A tryptophan on a helix of acylphosphatase from the Parcubacteria group marks the site studied here, which spans helical surface and neighboring loops. The binder is a nanobody. Every structure and binding outcome below is computed, and none is measured.

Target: MRASILISGKVQGVFFRVSGLSLAQRFGLKCITKNKSDGTVQFIVGGEGINIEKFISWCNGGPPLAKVINVEVTWLNSLPKTDRSQAEK

Starting binder: EVQLVESGGGVVQPGGSLRLSCAASGSISNAFITAWYRQAPGKQRELVALIPANGETYSADSVKGRFTISRVNAKDTVYLQMNSLRPEDTALYYCYMLMFRPGQVRNYWGQGTLVTVSS

Folding the sequences together gives this model.
Amino acid sequence: MRASILISGKVQGVFFRVSGLSLAQRFGLKCITKNKSDGTVQFIVGGEGINIEKFISWCNGGPPLAKVINVEVTWLNSLPKTDRSQAEK
Amino acid sequence: EVQLVESGGGVVQPGGSLRLSCAASGSISNAFITAWYRQAPGKQRELVALIPANGETYSADSVKGRFTISRVNAKDTVYLQMNSLRPEDTALYYCYMLMFRPGQVRNYWGQGTLVTVSS
Repeated sequence: MRASILISGKVQGVFFRVSGLSLAQRFGLKCITKNKSDGTVQFIVGGEGINIEKFISWCNGGPPLAKVINVEVTWLNSLPKTDRSQAEK
Repeated sequence: EVQLVESGGGVVQPGGSLRLSCAASGSISNAFITAWYRQAPGKQRELVALIPANGETYSADSVKGRFTISRVNAKDTVYLQMNSLRPEDTALYYCYMLMFRPGQVRNYWGQGTLVTVSS
């Protein structure tokens, strides 16, 4: 599974990206990240869905000194509409 | 539950050196971020140095080239070597760890050790 995670708030300059990369590695997730010009932090993660959910949960708080206002998650999976349940995973 | 205890703070003259230690009461092998933060009187807390599990260190610009973070998992201890100390380095220094625990990620803070650099 893959997800794009967009984090808003006081989130740049607090080592959000370094912390997220280390966490993703611990969860066995592939991860890329960037600071965006609008002040947000983006992660794109791929791997086991349960571990992506744990990663997203951490993003709601972030590292120390971060002030997370919003976490927007976009799932990049192309699962068929007719079979979209958590039981598939 | 893991407890973090800092030591090694004290009073030192400008240009001097100190080595801070952070001893954990349990294994730090599950810590995927370990770091030192500091807070000077009347100022906001700031990151000093950070070492992820992969060992690649990061430092604040204000201490780059002067401070070195390290960790020794076999001793469950994190260190901060502080060289070329300046009066503006005067602060309470906190050890921080971000650890994976079953089902969750946990933040651990020490109580801090005071460093005073007096001219």

Numbering is sequential along each chain, without an antibody scheme. Initially, the binder's CDR1 loop meets target S19, S22, L23 and R26, while CDR2 meets target F15 and V18. CDR3 covers target R26, F27, W58 and P64, and the framework reaches target F15, P64 and L65.

## Trial 1: N54D

When it comes to N54D, predicted binding gets worse. This CDR2 position goes from grazing target Q25 to hydrogen bonding with it. However, binder N30 loses its hydrogen bond to target R26 and binder I33 leaves target S22, which may outweigh the gain.

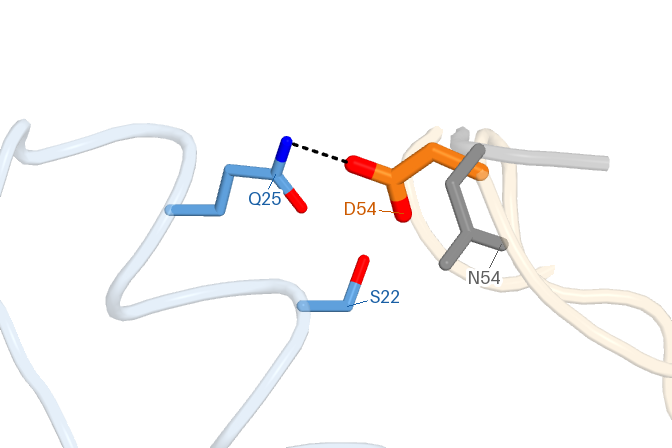
N54D near target S22 and Q25, with the old side chain gray, the new one orange and target residues blue. The close-ups each come from a single predicted structure, whose polar contacts are dashed; the text counts only contacts that most of the models share.

## Trial 2: F32W

Following F32W, the binder is predicted to bind far less tightly. In CDR1, F32 rests against target L23 and R26, and its backbone hydrogen bonds to target S22. The variant has no reliable placement, perhaps because the larger indole ring does not fit.

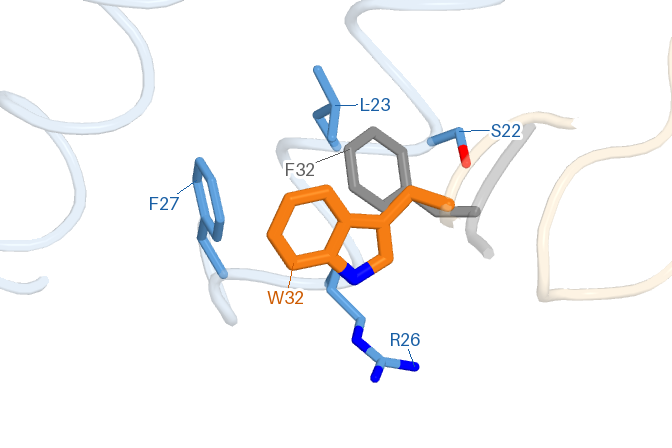
F32W beside target S22, L23, R26 and F27.

## Trial 3: P52V and V105R

If given P52V and V105R, the binder is expected to bind much worse. P52 in CDR2 only skims the target, whereas V105 in CDR3 lies against target W58. No dependable complex emerges. Placing a charge against tryptophan or losing proline's rigidity could each be responsible.

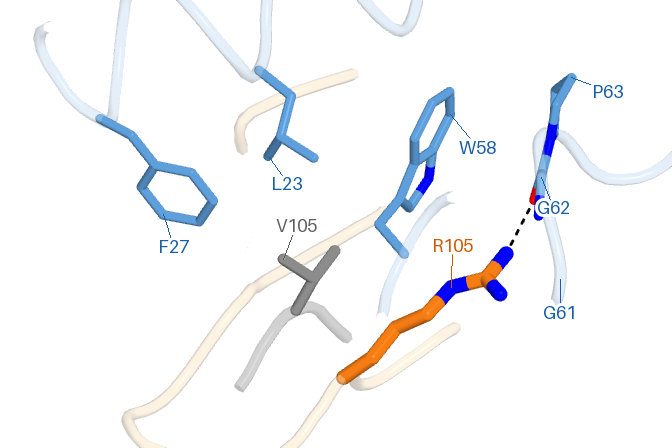
V105R near target L23, F27 and W58.

## Trial 4: L50R and A53P

With L50R and A53P, modelled binding gets much worse. These CDR2 residues originally just brush target F15, V18, S19 and S22, yet the variant's placement is uncertain. Arginine may crowd that surface, or proline may distort the loop.

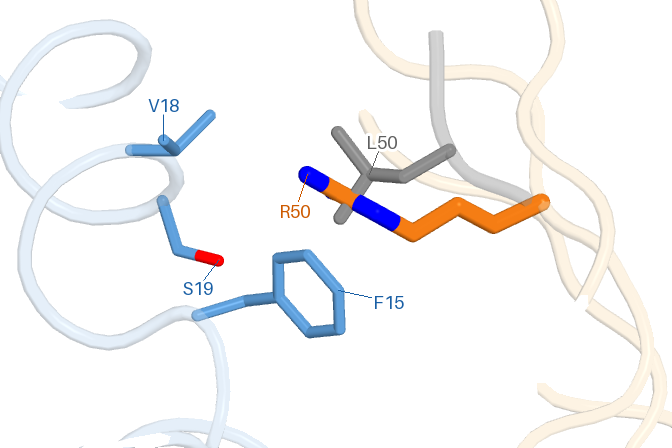
L50R beside target F15, V18 and S19.

## Trial 5: I33T

Following I33T, predicted binding is far weaker. I33 in CDR1 sits against target S19 and S22, and the threonine variant finds no convincing position. Nonpolar bulk appears useful here, even opposite serines.

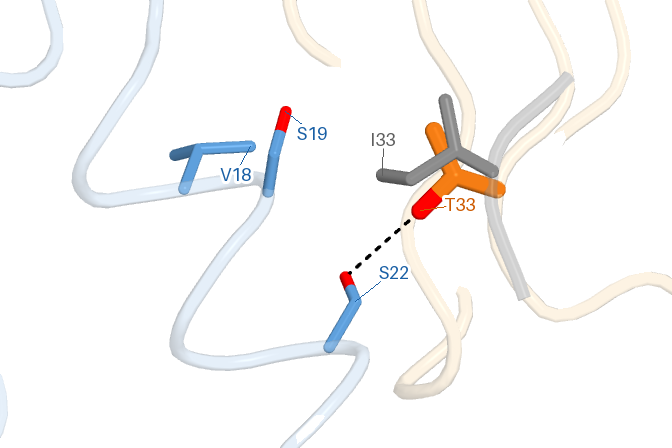
I33T near target V18, S19 and S22.

## Trial 6: F32K

Given F32K, the binder is expected to bind much worse. The ring that meets target L23 and R26 is removed, and the complex becomes uncertain. Repulsion between lysine and target R26 is a plausible cause.

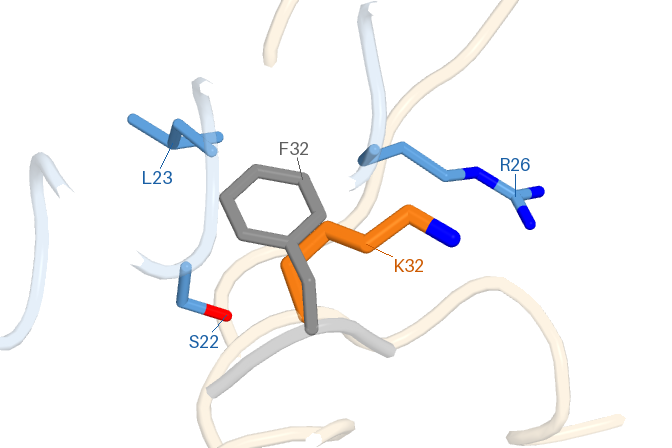
F32K beside target S22, L23 and R26.

## Trial 7: F100Y

When it comes to F100Y, predicted binding gets better. The CDR3 ring stays against target F27 and trades packing with target R26 for a hydrogen bond to target K54. The added hydroxyl seems to suit this basic edge of the site. F100Y is carried forward.

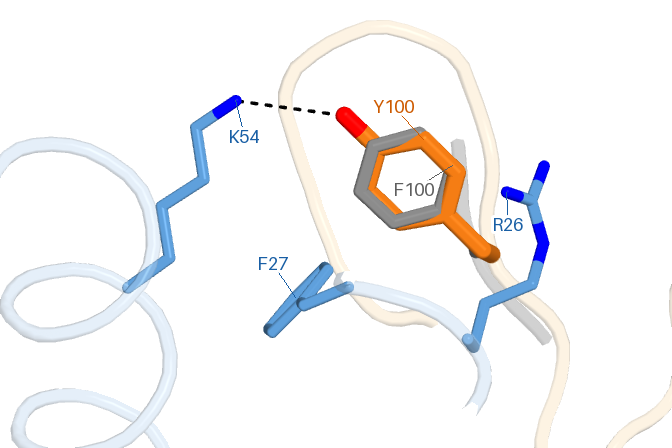
F100Y among target R26, F27 and K54.

## Trial 8: N54S and V105L

Following N54S and V105L, the binder is predicted to bind less tightly than the best design so far. Binder position 54 still only grazes target Q25, while leucine extends position 105 from target W58 onto target L23 and F27. Binder F32 shifts its packing from target S22 to target F27, so the added bulk may disturb CDR1.

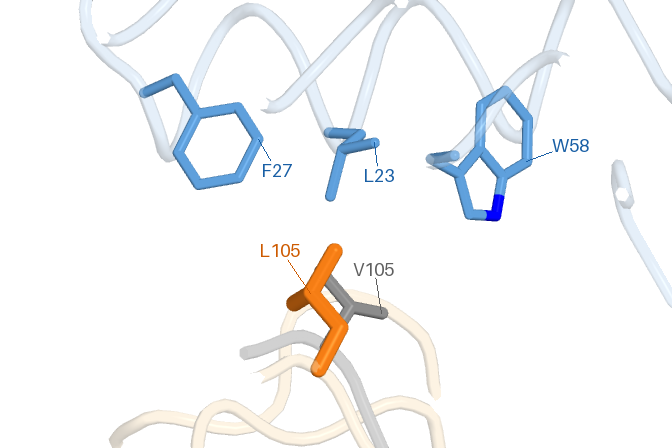
V105L with target L23, F27 and W58.

## Trial 9: F32R

If given F32R, the binder is expected to bind much worse. Phenylalanine's packing against target S22 and L23 gives way to an unresolved placement. As with lysine, positive charge near target R26 is probably unfavorable.

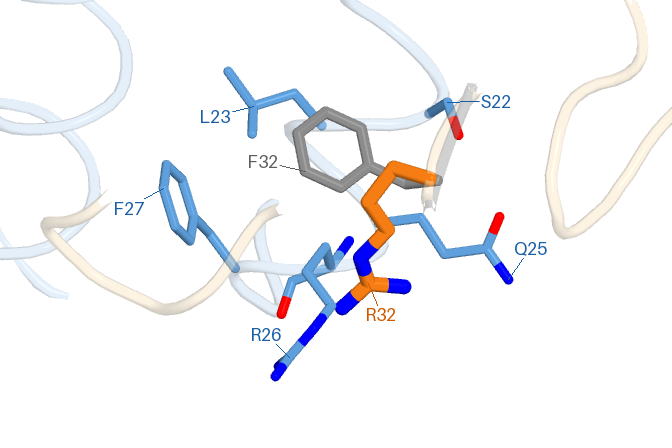
F32R laid onto the earlier design's pose, near target S22, L23 and R26.

## Trial 10: L50N and Y58F

With L50N and Y58F, computed binding falls sharply. In CDR2, position 50 largely withdraws from target F15, and position 58 loses target V18. Binder F32 also loses its backbone hydrogen bond to target S22. Polar asparagine may suit this hydrophobic patch poorly, although neither mutation is tested alone.

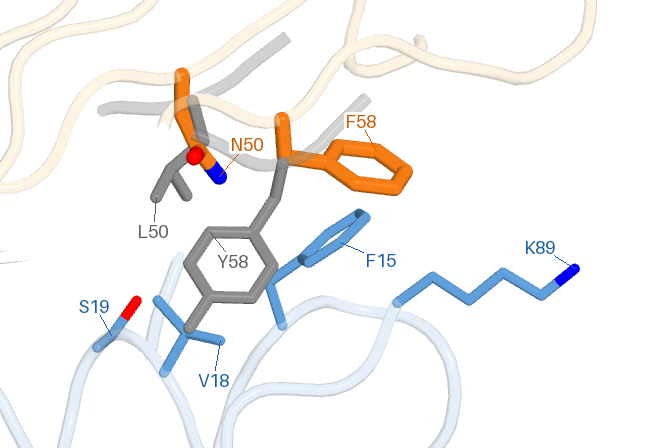
L50N and Y58F near target F15, V18 and S19.

## Trial 11: F32Q

Following F32Q, the binder is predicted to bind more tightly. Glutamine keeps the backbone hydrogen bond to target S22, adds a side-chain bond to it, and leans on target R26 instead of target L23. A slimmer, neutral residue apparently fits this helix well. F32Q is retained alongside F100Y.

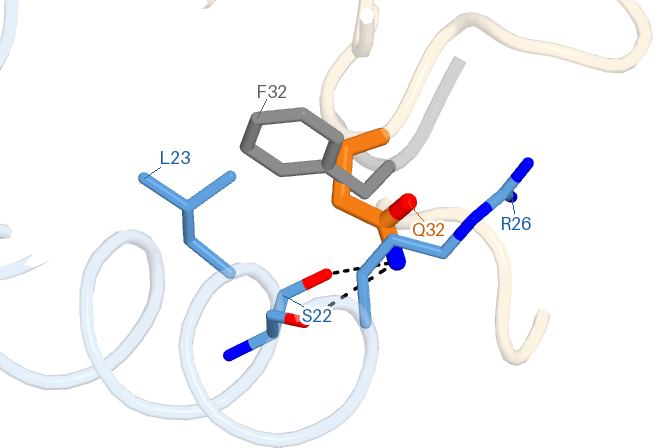
F32Q beside target S22, L23 and R26.

## Trial 12: Y58V and Y96D

Given Y58V and Y96D, the binder is expected to bind worse. Valine keeps target F15 but no longer reaches target V18, and aspartate in CDR3 nearly loses the contact tyrosine makes with target P64. Reduced cover of either nonpolar patch could explain the decline.

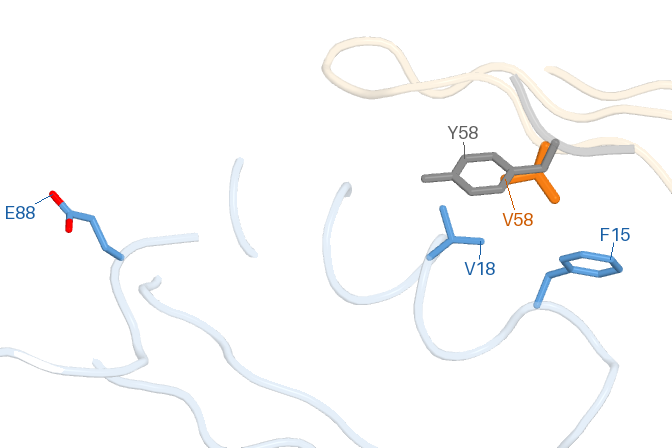
Y58V near target F15, V18 and E88.

## Trial 13: Q32K and I33V

When it comes to Q32K and I33V, predicted binding gets much worse. The original CDR1 pair engages target S19, S22 and R26, but the variant cannot be placed reliably. The earlier lysine result suggests charge repulsion, although valine may contribute.

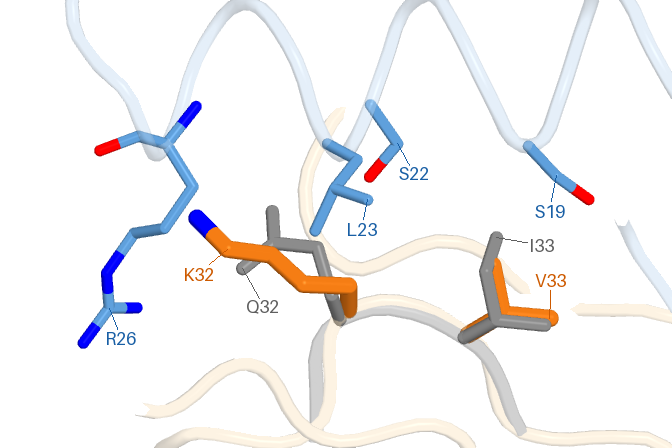
Q32K and I33V laid onto the earlier design's pose, beside target S19, S22, L23 and R26.

## Trial 14: Y58I and Y100E

Following Y58I and Y100E, the binder is predicted to bind about as tightly as the best design so far. Isoleucine preserves contact with target F15 and V18. Glutamate still lies against target R26 and F27 and adds salt bridges to target R26 and K54, whose benefit may be offset by the cost of shedding water. Neither mutation is retained.

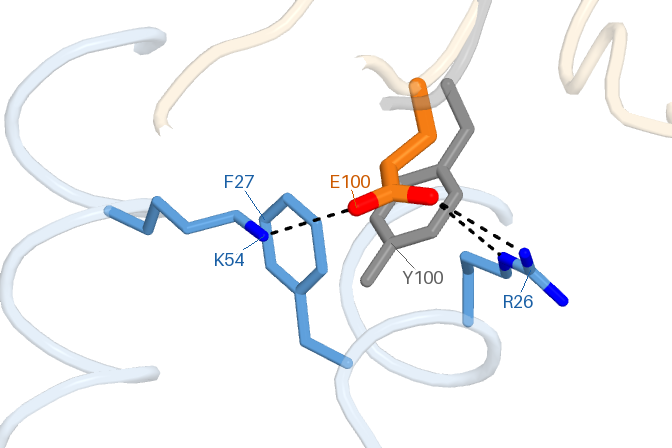
Y100E among target R26, F27 and K54.

## Trial 15: Q32I and Q104P

If given Q32I and Q104P, the binder is expected to bind better. Isoleucine gives up the hydrogen bonds to target S22 but fits against target S22, L23 and R26. Binder position 104 makes no lasting contact before or after, yet the backbone of binder P102 now hydrogen bonds to target K54, suggesting that the new proline shapes CDR3. Either mutation may account for the gain, and both are carried forward.

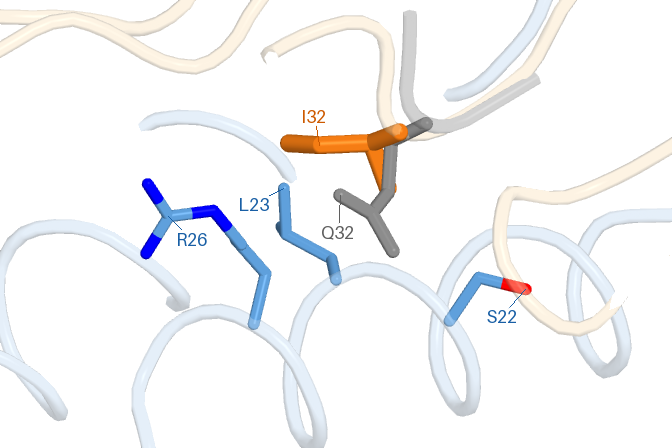
Q32I beside target S22, L23 and R26.

## Trial 16: I33V

With I33V, modelled binding stays about where it is. The shorter side chain keeps target S19 but loses target S22, while the backbones of binder I32 and A53 gain hydrogen bonds to that serine, possibly compensating. The binder keeps I33.

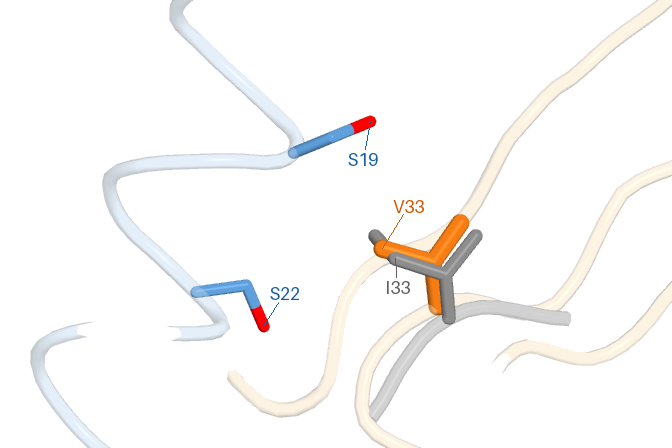
I33V next to target S19 and S22.

## Trial 17: I32F and Y100F

Following I32F and Y100F, predicted binding is far weaker. Binder position 32 regains its backbone bond to target S22 but leaves target R26, while position 100 packs as before. Hydrogen bonds from binder N30 to target R26 and from binder P102 to target K54 disappear, suggesting that both loops sit less well.

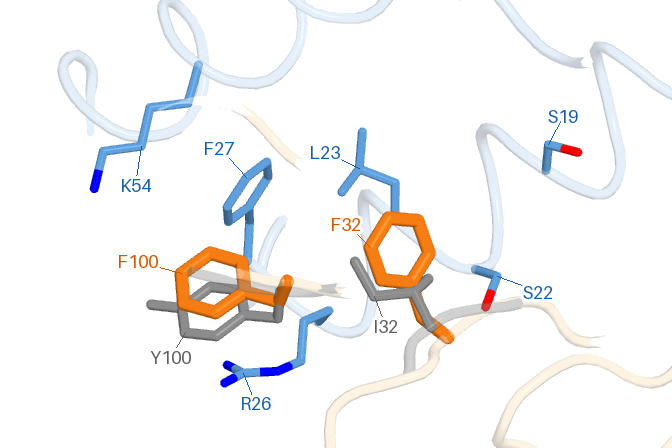
I32F and Y100F near target S22, L23, R26, F27 and K54.

## Trial 18: P102R

Given P102R, the binder is expected to bind about the same. Arginine finds no stable partner, and the bonds from binder position 102 to target K54 and from binder N30 to target R26 are lost. Binder Y100 forms hydrogen bonds to both target residues, which may balance this. P102R is not retained.

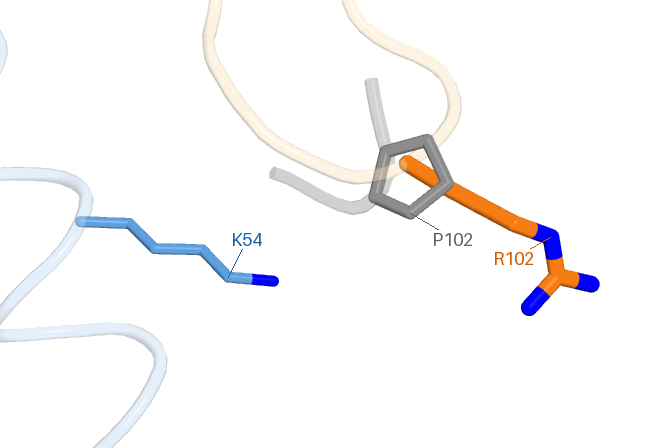
P102R near target K54.

## The resulting design and the target's preferences

The best design overall comes from trial 15. It carries F32I, F100Y and Q104P relative to the start and is predicted to bind far better, with a confidently modelled interface.

Final binder: EVQLVESGGGVVQPGGSLRLSCAASGSISNAIITAWYRQAPGKQRELVALIPANGETYSADSVKGRFTISRVNAKDTVYLQMNSLRPEDTALYYCYMLMYRPGPVRNYWGQGTLVTVSS

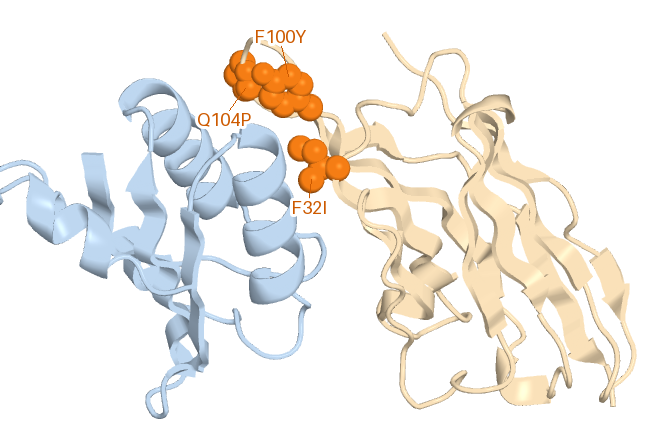
The final complex, with the target pale blue, the binder pale orange and side chains that differ from the start as orange spheres.

The predictions favor a neutral, medium-sized residue at binder position 32, isoleucine or glutamine, facing target S22 and R26, with isoleucine or valine at position 33. At binder position 100 they favor tyrosine over phenylalanine, pairing a ring for target F27 with a polar tip near target K54. Proline at binder position 104 is favored together with I32, but its separate effect is unknown.

Hydrophobic and aromatic side chains carry most of the remaining modelled interface: binder L47 and Y58 at target F15, binder L98 and V105 at target W58, and binder Y37, Y96 and W109 at target P64. The predictions disfavor positive charge or tryptophan at binder position 32 and threonine at 33. Paired mutations also caution, less conclusively, against polar or charged replacements at binder positions 50, 96 and 105. An added hydrogen bond or salt bridge does not by itself ensure stronger predicted binding.